The target is a VapC family toxin from a type II toxin-antitoxin system of Brevundimonas sp., and the sequence used here may be one domain of the protein. The binder is a nanobody (VHH).

Target sequence: MSTIILDSNVLLWWMAGEDRLLRTGWIERIDTQPGMSLSVVSPWELWVRVGTGKLVLPPAFDRVLAEARFDLLPISVADGRRAGLLPLLHKDPFDRMIIAQALNRDATVVTGDKDFAQYGVRTILV

Starting nanobody sequence: EVQLQASGGGFVQPGGSLRLSCAASGATSSNDAKGWFRQAPGKEREFVSAISNGGGEIHYYADSVKGRFTISRDNSKNTVYLQMNSLRAEDTATYYCAWLKRSEDTPSRLYWGQGTQVTVSS

Computed backbone of the complex, before any changes:
């Protein structure tokens, strides 16, 4: 069984109950199935969006994240190297780290962004 | 906090029809999404249909059921319905009502009813 990593937007959609995620069945899967992973860069990215005025997070965000049973993925030196050396396509540094972490772990990323696959990482498009 | 009571399953021949009902009680809102999932033996649970109020009432259908299934609601009874026409053997599954409670103050929460069996066989 390969590791499943949620990208930052999928985490956000799960919390908000977005229709796009509901109709894929992934709200249920995230709520009930073990072995879901989350990069530590995802909370960082989301709080950057809050800090720059681009996002409002619900007051319970940190509590819900702590109560969820995600395996939190730290950043390794190897992750940093791979993220830095990825081809210069139109991806931001948070996405590049998630892709690097997935490649280094032979993991699959659940994402709404079809362009993740350009890096050769396995994706489940939601 | 939301309790769901689903009914309407049964045995039917191919080409037949069934109507599923799911009544909700408890703390519900017009902004909640509501709908149906199904699970066949040995398979993962899959989306069937939903009604959502994200920017106006929107009806969603899985590609496999479009044109054959119709979702509807009766807000006065806090009930969602799934009319299933032109049933096929591959529609055989346990059908689950789902209710997605939304809140601006807390993350969304998905509630499930008891499954109701639909069996399509000649």

The site is mostly helical. It runs from Trp14 to Gln33 of the target, taking in a short loop at Gly17 and Glu18, and includes a second patch from Pro58 to Val64. Residues are numbered sequentially along each chain, with no antibody numbering scheme. Every structure and binding outcome here is a computer prediction, not a measurement.

In the starting design, the nanobody's Ser52, Tyr60 and Arg102 converge on the target's Asp19. CDR3 lies along the target's Trp14 to Gly17 and reaches Leu22, Ile27 and Val64, while framework residues meet the stretch from Leu22 to Arg29. Each trial makes one or more substitutions in the parent, meaning the best design so far, and is compared with it.

Trial 1 changes Ser52 to Arg in CDR2, and the variant is predicted to bind the target far less tightly than the parent. Ser52 hydrogen bonds to the target's Asp19, whereas the arginine variant has no reliable predicted binding mode. Arginine can pair with aspartate, but the binder's Arg102 already does so, and a second long, positive side chain may not fit where a small hydroxyl sits.

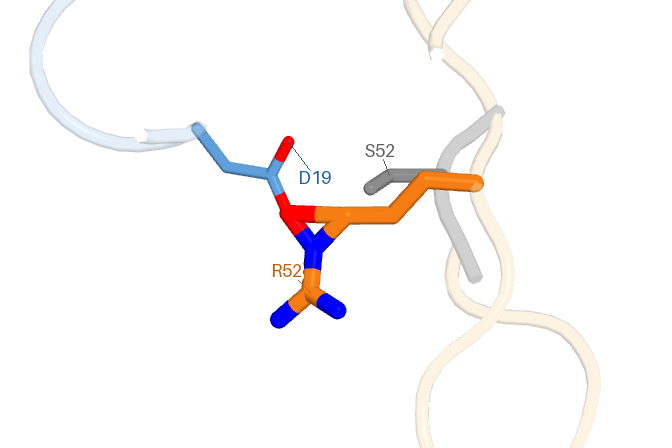
Ser52 to Arg beside the target's Asp19, with the old side chain in gray, the new one in orange and target residues in blue. Dashes in these pictures mark polar contacts in a single prediction; a bond that most other predictions lack is treated as absent in the text.

Trial 2 pairs Arg102 to Asn with Ser108 to Ala, both in CDR3, and predicted affinity falls sharply. Arg102 forms a salt bridge with the target's Asp19 and a hydrogen bond to the Gly17 backbone. Ser108 hydrogen bonds to the target backbone at Trp14, Met15 and Gly17. The variant gives up both a charge and a hydroxyl and cannot be placed with confidence, but this trial does not separate the two effects.

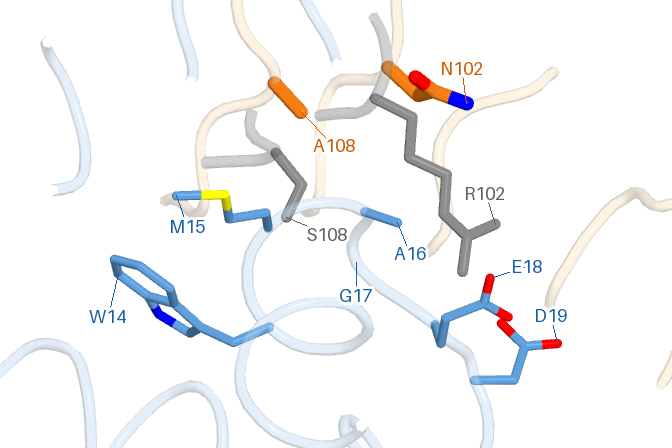
Arg102 to Asn and Ser108 to Ala, overlaid on the parent's pose, with target residues Trp14 to Asp19.

Trial 3 combines Arg102 to Ser with Asp105 to Val, and the prediction is much worse binding. Asp105, also in CDR3, only grazes the target's Pro58 to Ala60, so it has little contact to lose. Serine at 102 is short and uncharged, and cannot reproduce the salt bridge to Asp19. That may be why no clear complex emerges, though the valine could contribute.

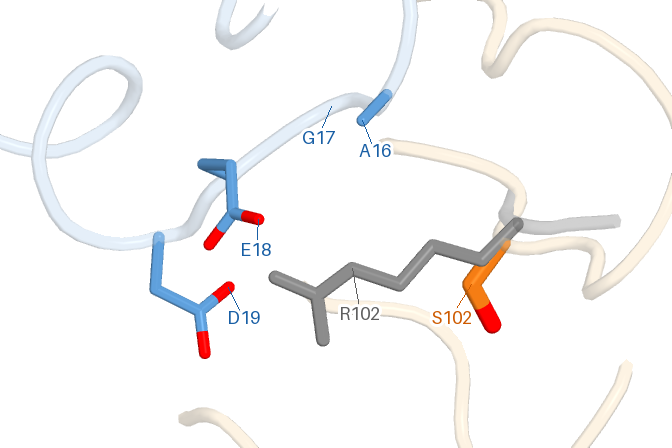
Arg102 to Ser, with target residues Ala16 to Asp19.

Trial 4 makes Asp105 to Glu and Pro107 to Asn, a predicted improvement in binding. Where Asp105 skims the target's Pro58 to Ala60, Glu105 forms a backbone-to-backbone hydrogen bond with Ala60. Asn107 rests against the target's Met15 and Val64, as the proline does. Removing the proline ring may let CDR3 settle closer, but the gain belongs to the pair. Both substitutions are carried into the new parent.

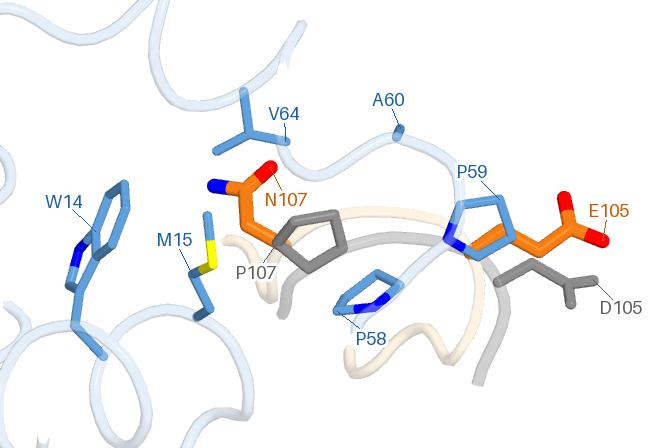
Asp105 to Glu and Pro107 to Asn, with the target's Trp14, Met15, Pro58 to Ala60 and Val64.

Trial 5 changes Leu100 to Phe and Ser108 to His, and this variant is expected to bind far more weakly than the parent. Leu100, in CDR3, nestles against the target's Gly17, Leu22 and Ile27, while Ser108 sits close against the backbone of Trp14, Met15 and Gly17. The modelled complex becomes uncertain. Both substitutions put a ring into what looks like a tight space, so either could crowd the interface.

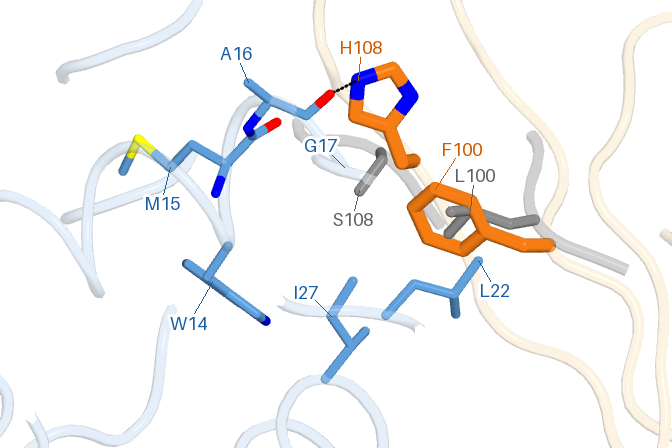
Leu100 to Phe and Ser108 to His, with the target's Trp14 to Gly17, Leu22 and Ile27.

Trial 6 introduces Arg102 to Thr and Asn107 to Ile, and computed affinity drops steeply. Isoleucine might seem a good match for the target's Met15 and Val64, the nonpolar neighbors of Asn107. However, threonine cannot replace the charge that Arg102 brings to Asp19. With no dependable structure for the variant, the isoleucine cannot be judged separately.

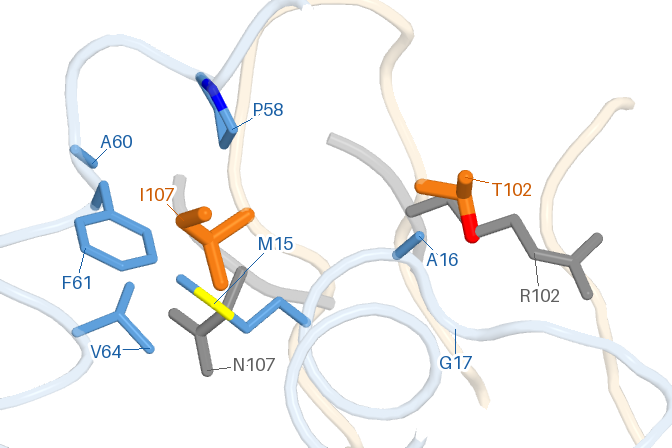
Arg102 to Thr and Asn107 to Ile, with target residues including Met15, Gly17, Ala60 and Val64.

Trial 7 is Glu104 to Ser alone, and the modelled outcome is much worse binding. Glu104 lies in CDR3 and makes only glancing contact with the target's Pro58 and Pro59, yet the serine variant has no well-defined position on the target. The contacts do not explain this result.

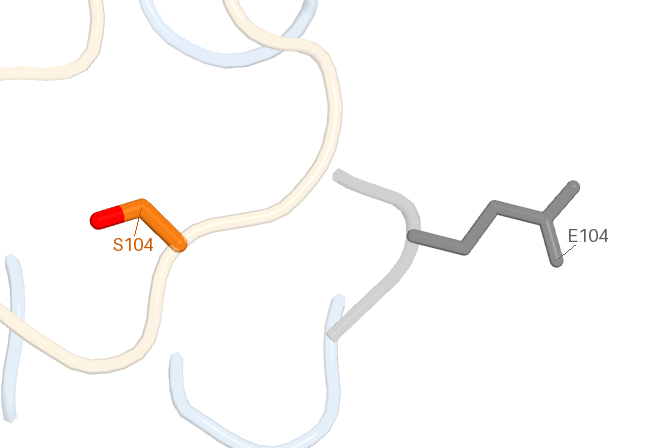
Glu104 to Ser, overlaid on the parent's pose, with no target residue near enough to be drawn.

Trial 8, Leu100 to Gln, is predicted to be a large impairment. Glutamine is close to leucine in size, but it brings a polar amide to the spot where leucine meets the target's Gly17, Leu22 and Ile27. No convincing complex is predicted, perhaps because the amide would give up water without finding good hydrogen-bond partners.

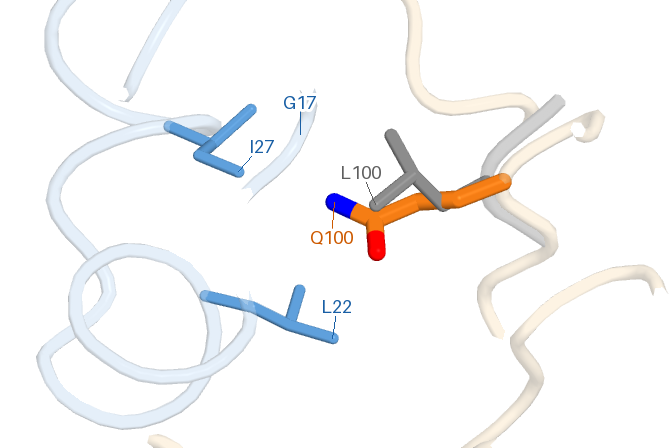
Leu100 to Gln, overlaid on the parent's pose, with the target's Gly17, Leu22 and Ile27.

Trial 9 changes Leu100 to Asp, and the variant is expected to hold the target far less tightly than the parent. Aspartate branches as leucine does, but it is shorter and negatively charged. Burying that charge against the target's Leu22 and Ile27 would be costly, which may explain why the binding mode is again unresolved.

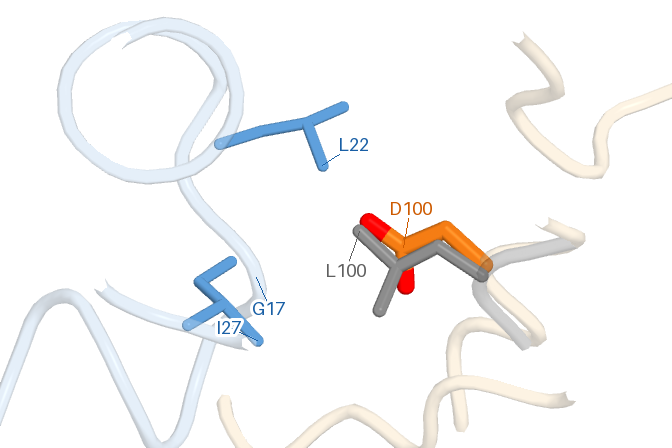
Leu100 to Asp, overlaid on the parent's pose, with the target's Gly17, Leu22 and Ile27.

Trial 10 brings together Arg102 to Ser and Glu104 to Tyr, and predicted affinity falls a long way. The serine removes the side chain that ties CDR3 to the target's Asp19 and Gly17. Tyrosine could in principle stack on the target's Pro58 or Pro59, which Glu104 hardly reaches, but there is no trustworthy structure to show this. Either substitution could be responsible.

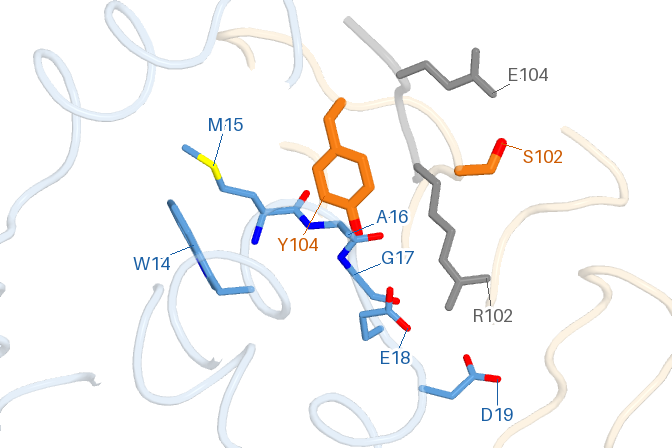
Arg102 to Ser and Glu104 to Tyr, overlaid on the parent's pose, with target residues Trp14 to Asp19.

Trial 11 tests Arg102 to Ile by itself, and the predicted result is much weaker binding. Isoleucine can form neither the salt bridge to the target's Asp19 nor a side-chain hydrogen bond to Gly17, and the modelled variant does not settle on the target. Replacing the arginine is therefore enough to cause a large predicted loss, which supports it as a common cause in the earlier pairs.

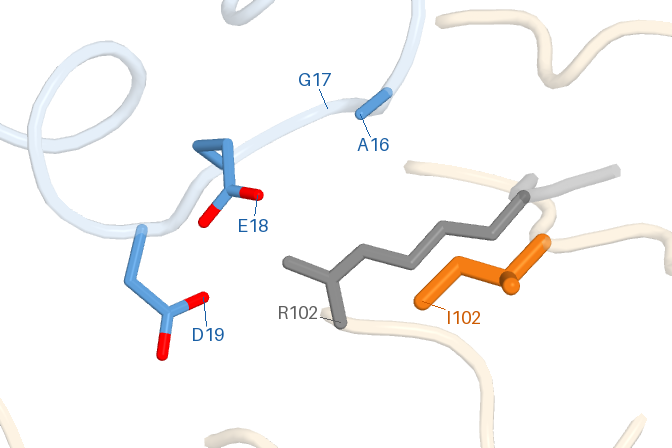
Arg102 to Ile, overlaid on the parent's pose, with target residues Ala16 to Asp19.

Trial 12 is Ser108 to Ala alone, a predicted gain in affinity. The serine's hydrogen bonds to the target backbone at Trp14, Met15 and Gly17 go, apart from the main-chain bond to Met15, which alanine keeps. The lost bonds do not explain an improvement, but a buried hydroxyl may cost as much to strip of water as it earns back. Small size seems to matter more here than polarity. The result also points to Asn102 as the problem in trial 2, although that parent was different. Ala108 is carried forward.

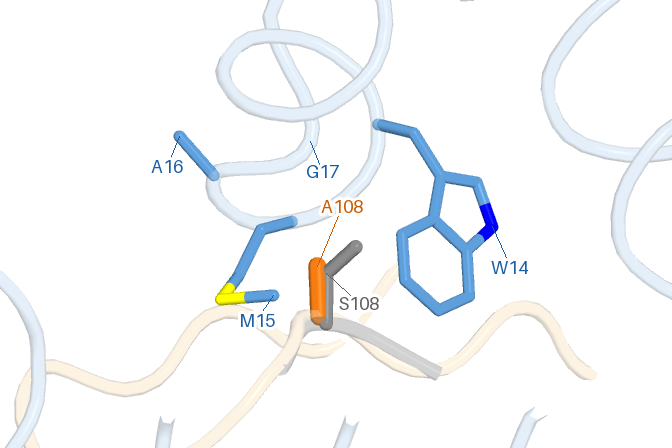
Ser108 to Ala, with target residues Trp14 to Gly17.

Trial 13 combines Glu104 to Ser with Leu110 to Phe, and the variant is expected to bind the target more tightly than the parent. Ser104 stays at the fringe of the target's Pro58 and Pro59. At the end of CDR3, Phe110 keeps the leucine's contacts with the target's Ile27 and Glu28 and also reaches Leu22. The binder's framework contacts shift too: Phe37 trades Leu22 for Glu28, Arg45 gains Glu28, and Phe47 gains Leu22.

The larger ring plausibly fills this patch better, but it is not tested alone, so the credit stays with the pair. Ser104 fares badly in trial 7, which suggests that its effect depends on the surrounding sequence. Both substitutions join the parent.

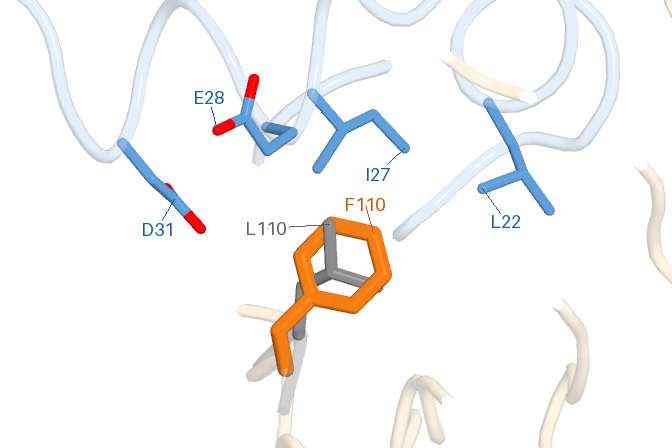
Leu110 to Phe, with the target's Leu22, Ile27, Glu28 and Asp31.

Trial 14 introduces Arg102 to Trp and Glu105 to Ser, and modelled affinity falls heavily. Tryptophan is large and can donate a hydrogen bond, but it has no charge to offer the target's Asp19. Glu105 lies against the target's Pro59 and bonds through its backbone to Ala60, and serine would present less surface there. The variant's placement is unreliable, as with every other replacement of Arg102, so the share due to Ser105 is unknown.

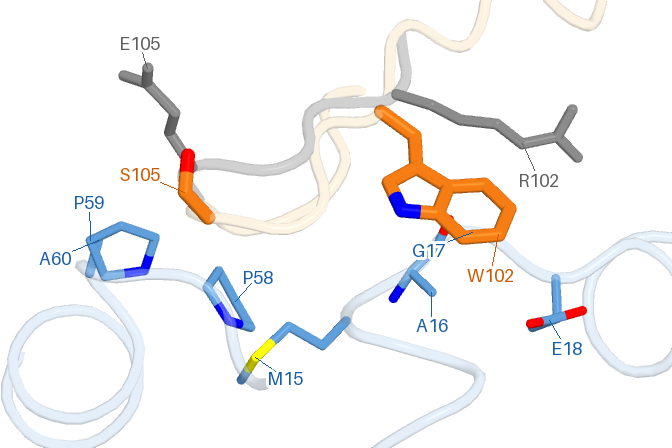
Arg102 to Trp and Glu105 to Ser, overlaid on the parent's pose, with the target's Met15 to Glu18 and Pro58 to Ala60.

Trial 15 makes Ser104 to Lys and Phe110 to Leu, and predicted binding is far worse. The leucine withdraws the ring that covers the target's Leu22, Ile27 and Glu28, while the lysine adds a positive charge near Pro58 and Pro59. No credible complex results. Earlier parents form one with Leu110 alongside Glu104, so the combination with position 104 may matter, although the slight contacts there do not show why.

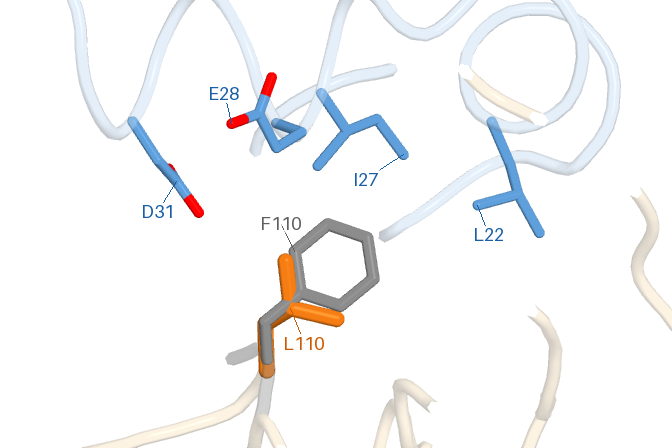
Phe110 to Leu, overlaid on the parent's pose, with the target's Leu22, Ile27, Glu28 and Asp31.

Trial 16, Leu100 to Met, is a major setback for computed binding. In this parent Leu100 touches the target's Gly17 and Leu22. Methionine keeps both and adds Ile27, while the binder's Phe110 loses contact with Glu28. That small exchange does not readily explain so large a drop. Together with the other substitutions at 100, it suggests that leucine's compact, branched shape matters as well as its nonpolar character.

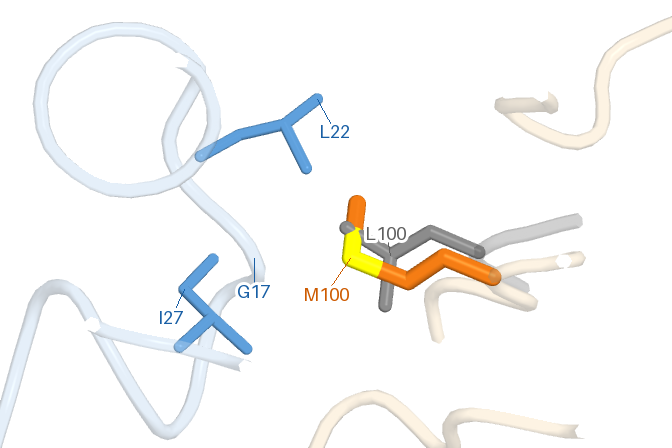
Leu100 to Met, with the target's Gly17, Leu22 and Ile27.

The best design overall is the one from trial 13, which is predicted to bind far better than the starting nanobody, with a confidently modelled interface. It carries Glu104 to Ser, Asp105 to Glu, Pro107 to Asn, Ser108 to Ala and Leu110 to Phe, all in CDR3.

Final nanobody sequence: EVQLQASGGGFVQPGGSLRLSCAASGATSSNDAKGWFRQAPGKEREFVSAISNGGGEIHYYADSVKGRFTISRDNSKNTVYLQMNSLRAEDTATYYCAWLKRSSETNARFYWGQGTQVTVSS

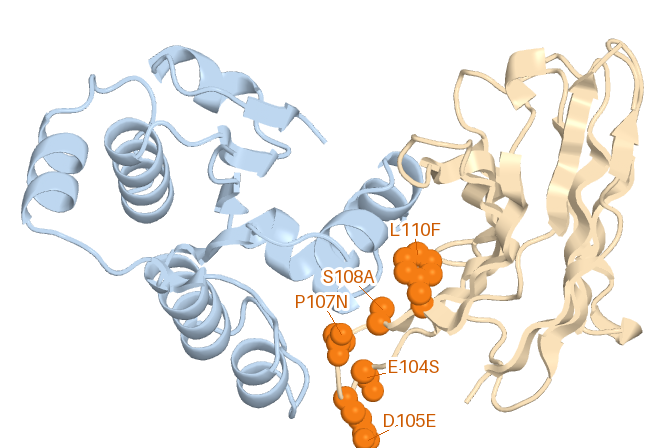
The whole final complex, with the target in pale blue, the binder in pale orange and the side chains that differ from the start as orange spheres.

Against this target, the predictions favor a polar anchor on Asp19, made of the binder's Arg102, a small Ser52 and Tyr60. Beside it they favor close nonpolar packing, with Leu100 on the target's Gly17 and Leu22 and a small Ala108 bonded through its backbone to Met15. Two pairs also help: Glu105 with Asn107, against the target's Pro59, Ala60, Met15 and Val64, and Ser104 with Phe110, whose ring covers Leu22, Ile27 and Glu28. The binder's Phe37, Arg45, Phe47 and Trp112 complete the packing and its Glu44 pairs with the target's Arg29, though none of these, nor Tyr60, is varied.

The predictions disfavor losing the arginine at 102, putting arginine at 52, and placing a polar, charged or unbranched side chain at 100. Rings at 100 and 108 are suspect, having been tried only together. Position 104 needs care despite its slight contact, because the same serine appears in both a large predicted loss and a predicted gain.